Client: The target is a reverse transcriptase zinc-binding domain-containing protein from Acorus, possibly just one domain of it, and the binder is an 81-residue minibinder.

Target sequence: MCETDVETPEHLFVTCSVAMKLWDLLKVAVDFNLQSLSLQGLWEAGRKLKSTGDRSPRAKVSQSLVPAVVWALWLARNSRVFRNTRVYPENVWESAVYFIKSWGRACVGANISFDRGKLILIDELV

Starting design: SEEELQRAEAGLQRAHDRLMPVYLAAVSDGDDELADRAGPDMLNLWIAMADVRSLLDQRRYAGEDGRPASEFAPERRRRLQ

Backbone model:
Amino acid sequence: MCETDVETPEHLFVTCSVAMKLWDLLKVAVDFNLQSLSLQGLWEAGRKLKSTGDRSPRAKVSQSLVPAVVWALWLARNSRVFRNTRVYPENVWESAVYFIKSWGRACVGANISFDRGKLILIDELV
Amino acid sequence: SEEELQRAEAGLQRAHDRLMPVYLAAVSDGDDELADRAGPDMLNLWIAMADVRSLLDQRRYAGEDGRPASEFAPERRRRLQ
């Protein structure tokens, strides 16, 4: 069915044990609902975190989450291959969180924290 | 070739470095039309980057199966004949 499309490349971002842990962490953070094991499915799940027309800081931050996780996974794979370094899911997650917090502060004016894994906005400026 | 794959990877990373800020700026500005336009392009970049990475990994895993030490040789250029 999908054997001619995205078979091997999407497995790098989706079916790797590290990647699955990252998506599980995202499910704790924002009720992220992954319905298909594909990059397109991940993208669609991330877009659904924001309702059309919702301009709140939380909605805006929600739209950075999938790109941040995908990019963190990409950088971790570069580090594993180039430096022969073991990849720990917690370190990859910290990298994704760093991107999310940095962008949220700089571009949305939001201070983001993760409390018991759940994403919260500490200083939401209206 | 490996050199072509490495150049393709670098080009894709540059394109991603330009497109991701465009997508994120559209999000922060509430520009749904631009975000909807940039999103599919960004997804296609992810797929292309993973394709190139998979091909590069296949070359390295082939060496790792038998001889990982050959992957540590710094002057492995000029071996294509």

How does the binder sit?

Consultant: All structures and binding effects here are computed predictions, not measurements. The binder lays two helices against a mostly helical surface. On its first helix, E9, H16 and M20 meet the target's W74, W71 and P67, while Y23, L24 and V27 lie along target W43, Q63, S64, K60 and W103. On its second, L43, W46, M49 and A50 cover hydrophobic target residues including L39, V70, W71 and F13. Binder D32 and D36 form salt bridges with target K50 and R47.

Client: What happens in a mutant with E9Y and H16Y, both on the binder's first helix?

Consultant: E9 rests against target W74, and H16 against W71. Predicted affinity rises, and this mutant becomes the baseline. The pose shifts, with Y9 touching W74 and N78. Y16 lies against target P67, W71 and W103 and hydrogen-bonds to the P67 backbone. Tyrosine plausibly suits this tryptophan-rich surface, although the credit cannot be divided between the substitutions.

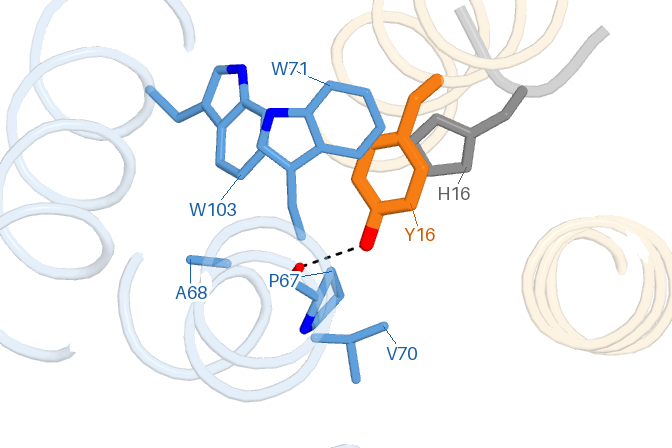
H16Y near target P67, W71 and W103, with the old side chain gray, the new one orange and target residues blue. Dashes in these pictures mark polar contacts in a single prediction; only those that persist from model to model count as bonds in the text.

Client: What about D32T with W46Q, on the second helix?

Consultant: D32 pairs with target K50 and hydrogen-bonds through its backbone to R47. W46 sits among target F13, L39, L42, W43, V66 and V70. The result is a large predicted loss, with no reliable placement of the binder. Losing a salt bridge or putting a polar amide in a hydrophobic pocket could each be responsible.

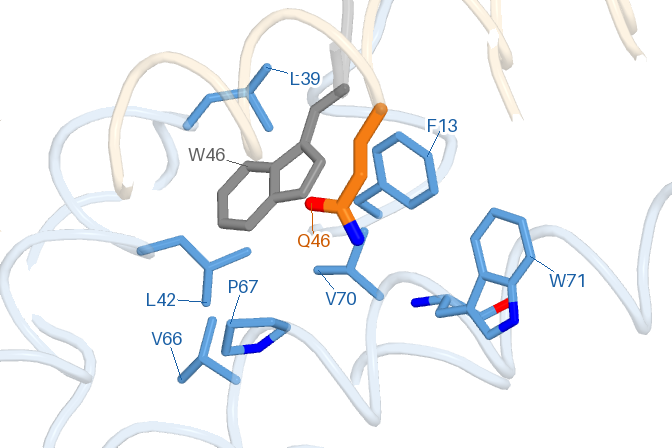
W46Q overlaid on the earlier pose, among target F13, L39, L42, V66 and V70.

Client: And Y9M with D41A?

Consultant: Y9 touches target W74 and N78, while D41, on the second helix, has no lasting contact. This mutant ranks worse than the baseline. M9 keeps only W74, the binder shifts, and its Y16 and Y23 lose hydrogen bonds to the target's P67 backbone and Q63. The pair does not reveal which substitution causes that.

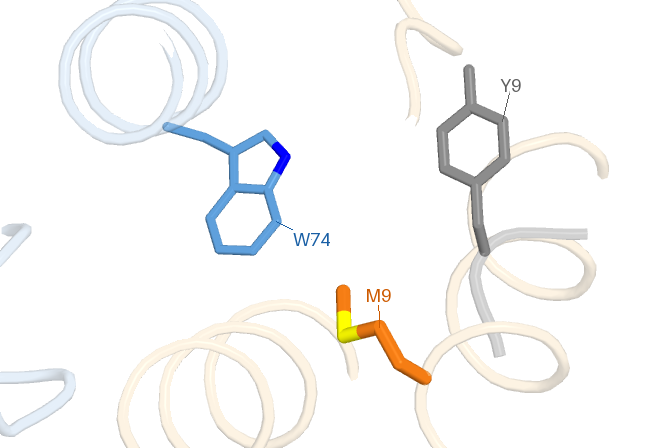
Y9M beside target W74, with the old binder overlaid on the new pose.

Client: How does D29E with L43F fare?

Consultant: D29, on the first helix, makes a backbone hydrogen bond to target R55, and L43 nestles against target L39 and Q40. Predicted affinity falls sharply. In a shifted pose, E29 has no stable partner, and F43 exchanges L39 for W43. The ring may fit poorly where leucine sits, but D29E could also contribute.

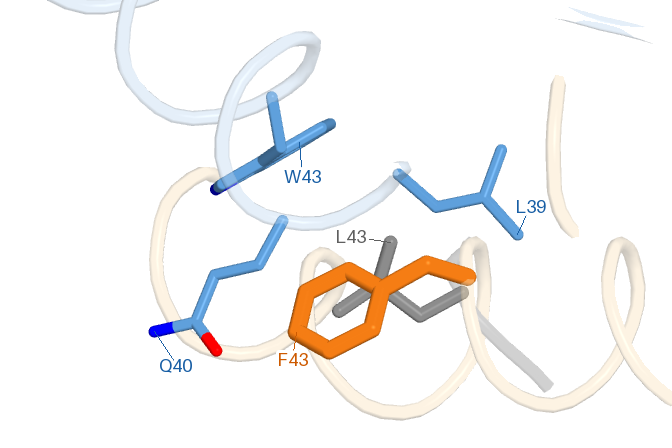
L43F with target L39, Q40 and W43.

Client: Suppose the binder carries L24D and Q81N.

Consultant: L24 lies against target Q63, S64, W103 and C107. Q81, at the binder's tail, makes no consistent contact. The pair is predicted to be strongly deleterious, and no dependable pose emerges. L24D is the likelier cause, since burying a carboxylate beside a tryptophan means stripping away its water with little in return.

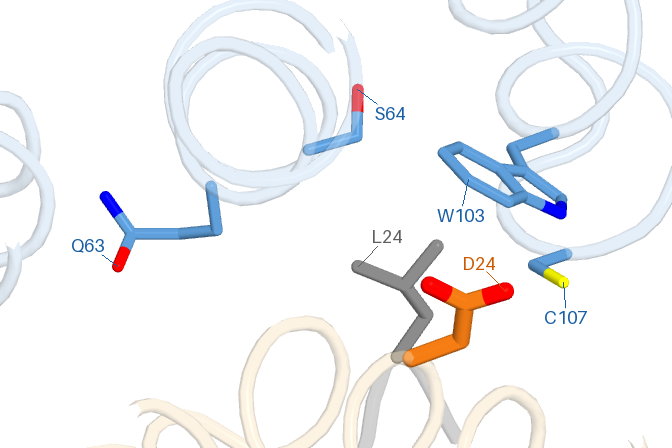
L24D overlaid on the earlier pose, near target Q63, S64, W103 and C107.

Client: What do Q6D and P21A do?

Consultant: Both are on the first helix, where Q6 has no regular target partner and P21 only grazes target C107. There is a predicted gain, so both join the baseline. Neither new residue holds a contact, so the interface offers no explanation. Replacing a proline may steady the helix, and aspartate is often comfortable near a helix's beginning.

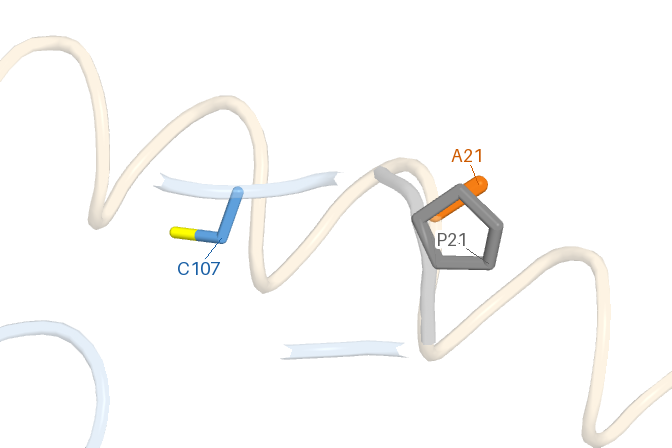
P21A near target C107.

Client: And R53Y alone?

Consultant: R53, on the second helix, touches target L12, W74 and R77, bringing its positive charge close to that of R77. The substitution is predicted to stabilize the complex and is carried forward. Y53 lies against target L12, R77 and V81, and binder Y9 now also reaches F82. A neutral ring probably relieves the repulsion while still covering nonpolar surface.

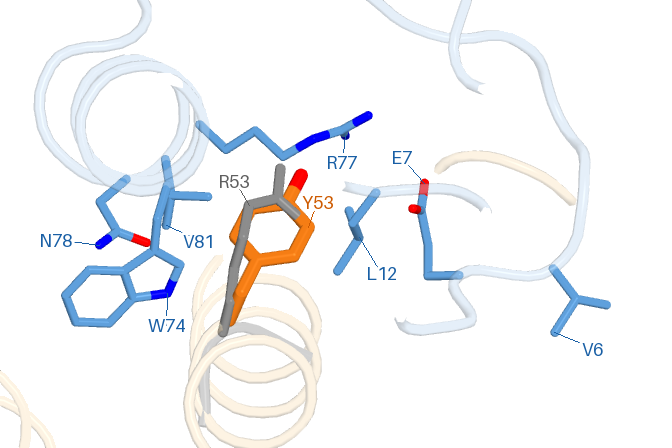
R53Y among target L12, W74, R77 and V81.

Client: What comes of Y9M with W46F?

Consultant: Y9 now touches target W74, N78 and F82 and hydrogen-bonds to N78, while W46 occupies its hydrophobic pocket. The mutant ranks far worse. M9 loses N78, F46 retains only target L39 and V70, and the pose moves. An underfilled pocket is a reasonable suspicion, though two things change at once.

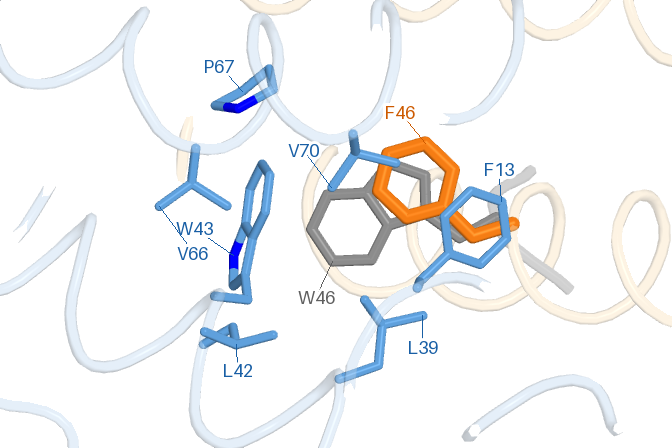
W46F among target F13, L39, L42, W43, V66 and V70.

Client: What if W46F is paired with Q58L instead?

Consultant: W46 starts with the same neighbors, and Q58, further along the second helix, has no persistent contact. Predicted affinity falls steeply here too. L58 finds no partner, and F46 touches target F13, L39 and V70 but misses L42, W43 and V66. As the shared substitution, W46F looks the likely cause.

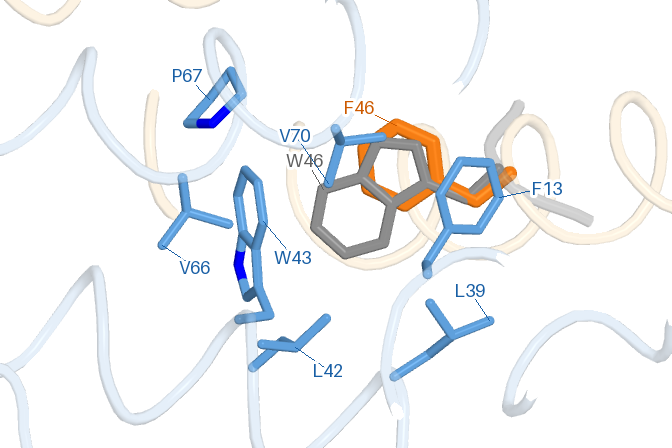
W46F with target F13, L39, L42, W43, V66 and V70.

Client: How about V27T and D32H?

Consultant: V27, on the first helix, leans on target K60 and Q63. D32 bridges to K50 and hydrogen-bonds with R47 and the G53 backbone. Together they are predicted to destabilize the complex greatly, leaving the binder's position uncertain. Threonine adds polarity to a packing contact, and histidine removes the negative charge facing K50. Both mutants lacking D32 fare badly, but neither isolates it.

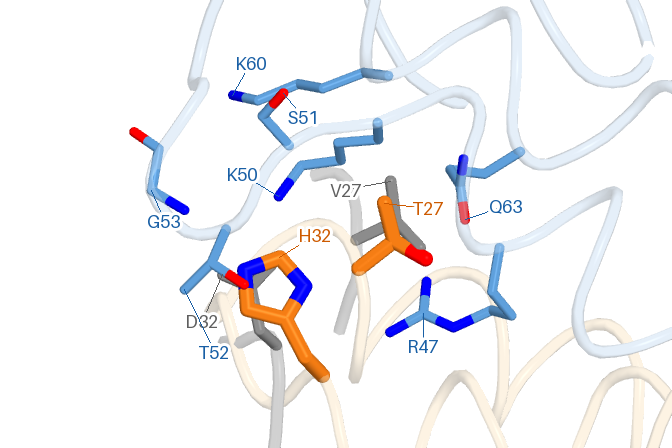
D32H and V27T overlaid on the earlier pose, near target R47, K50, G53, K60 and Q63.

Client: What does Y9M do by itself?

Consultant: It replaces the ring that touches target W74, N78 and F82 and hydrogen-bonds to N78. The substitution is predicted to be neutral, and the baseline keeps Y9. M9 still contacts W74 and N78, so the hydrogen bond seems dispensable. The earlier predicted loss with D41A may therefore come from that partner, or from the different baseline.

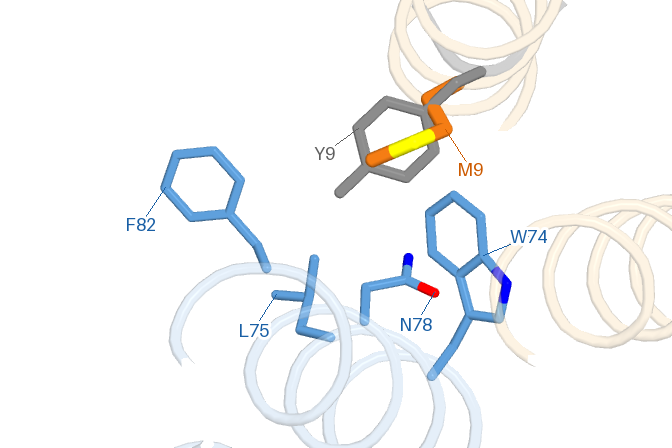
Y9M near target W74, L75, N78 and F82.

Client: And G39M with A50V, on the second helix?

Consultant: G39 just brushes target W43, and A50 sits against P9. This is a predicted loss. M39 reaches target Q40 and W43, and V50 adds F13, but the binder shifts, its M49 leaves F13, and its D32 loses the bond to G53. Extra bulk at one or both sites may displace contacts that matter more.

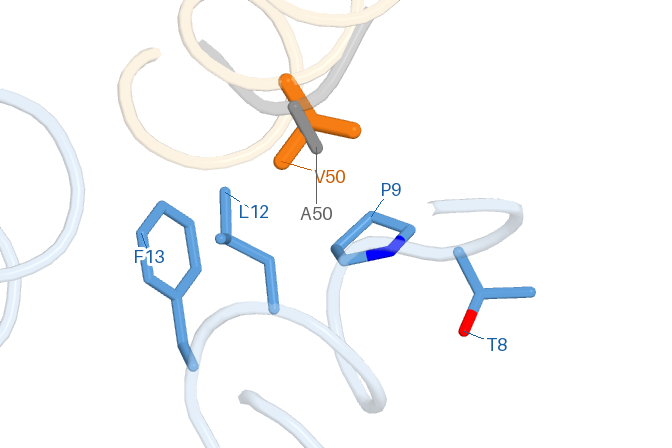
A50V near target T8, P9, L12 and F13.

Client: What about W46F with nothing else changed?

Consultant: W46 spans target F13, L39, L42, W43, V66 and V70. Replacing it is predicted to be strongly deleterious. F46 keeps F13, L39 and V70, but the pose shifts, and binder Y16 and M20 lose their packing against P67 and W103. This substitution is enough on its own, apparently because the smaller ring cannot fill the pocket and hold the helices in place.

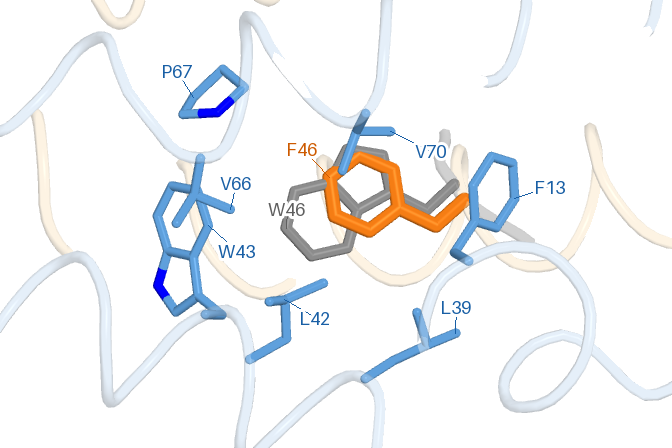
W46F surrounded by target F13, L39, L42, W43, V66 and V70.

Client: How do Y23R and M42P turn out?

Consultant: Y23 lies against target W43, R47 and Q63, hydrogen-bonding to both the side chain and backbone of Q63. M42 touches target W43 and P67. The mutant ranks much worse and has no trustworthy pose. Arginine would bring a like charge near R47, and proline could distort the second helix, so either may be at fault.

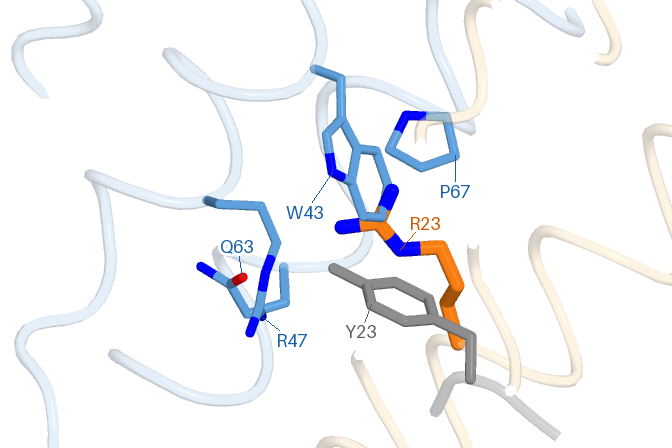
Y23R overlaid on the earlier pose, near target W43, R47, Q63 and P67.

Client: And Y23Q with I47M?

Consultant: Y23 has those same partners, and I47, on the second helix, touches target L39. Predicted affinity falls a long way, again without a well-defined pose. Glutamine brings no charge, so repulsion cannot explain both mutants. Losing tyrosine's ring and hydroxyl would fit both, although each carries a second substitution.

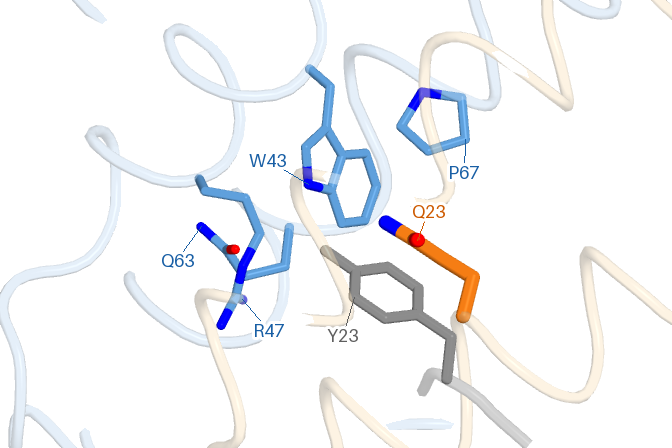
Y23Q overlaid on the earlier pose, beside target W43, R47, Q63 and P67.

Client: What happens with Y9F and Y16W?

Consultant: Y9 hydrogen-bonds to target N78 and touches W74 and F82. Y16 bonds to the P67 backbone and lies against P67, W71 and W103. The pair is predicted to destabilize the complex. The pose shifts, with F9 keeping W74 and N78 and W16 keeping only W71. Since position 9 tolerates methionine, I suspect Y16W, which is bulkier and lacks the hydroxyl.

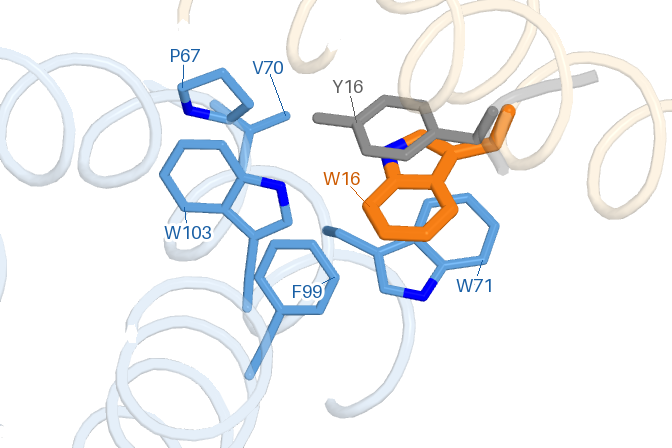
Y16W near target P67, V70, W71, F99 and W103.

Client: And D57L with R59L?

Consultant: These second-helix residues only skim the target, D57 at V81 and R59 at F82. Predicted affinity is essentially unchanged, so the baseline stands. L57 touches target E7, and L59 has no lasting contact. As the pose shifts, binder L56 gains N78 and V81 while Y9 loses F82, and these changes may simply cancel.

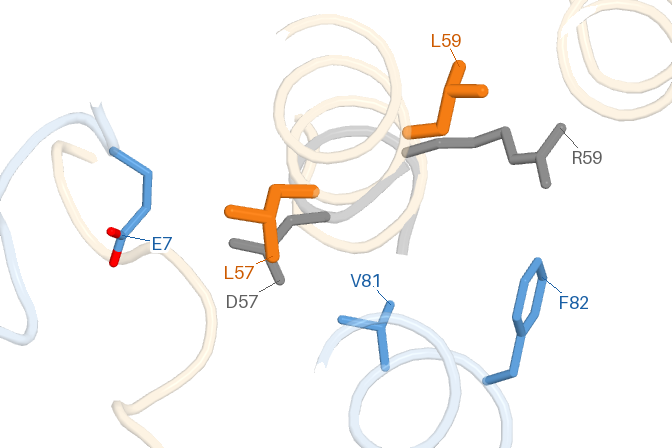
D57L and R59L near target E7, V81 and F82.

Client: Which design is best overall?

Consultant: The one carrying Q6D, E9Y, H16Y, P21A and R53Y. It ranks far better than the start, and its interface is confidently predicted.

Final design: SEEELDRAYAGLQRAYDRLMAVYLAAVSDGDDELADRAGPDMLNLWIAMADVYSLLDQRRYAGEDGRPASEFAPERRRRLQ

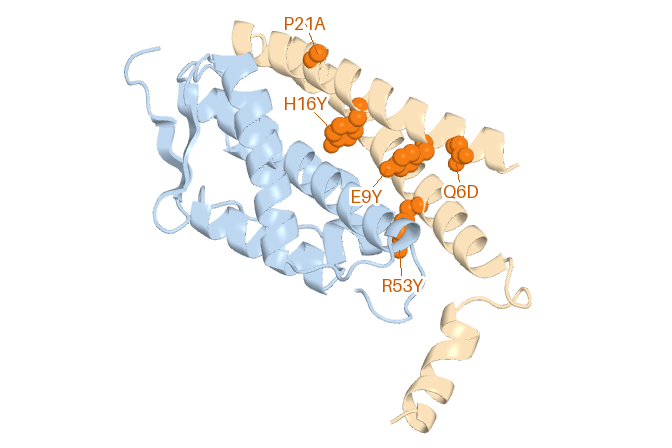
The whole final complex, with the target pale blue, the binder pale orange and side chains that differ from the start as orange spheres.

Client: What does this target want from a binder?

Consultant: The predictions most clearly favor tryptophan at binder position 46, filling the pocket around target F13, L39, L42, W43, V66 and V70, and neutral tyrosine over arginine at 53, beside target R77. Position 9 accepts tyrosine or methionine against target W74.

From paired substitutions, and so less certainly, they favor tyrosines at 16 and 23, combining ring packing with hydrogen bonds to target P67 and Q63. They also favor aliphatic side chains at 24, 27 and 43, aspartate at 32 facing target K50, and alanine over proline at 21.

The predictions argue against a smaller ring at 46 and, more tentatively, against charge at 24, proline in the contacting helices, and added bulk at 16, 39, 43 or 50. Leucines at the peripheral positions 57 and 59 bring no predicted gain.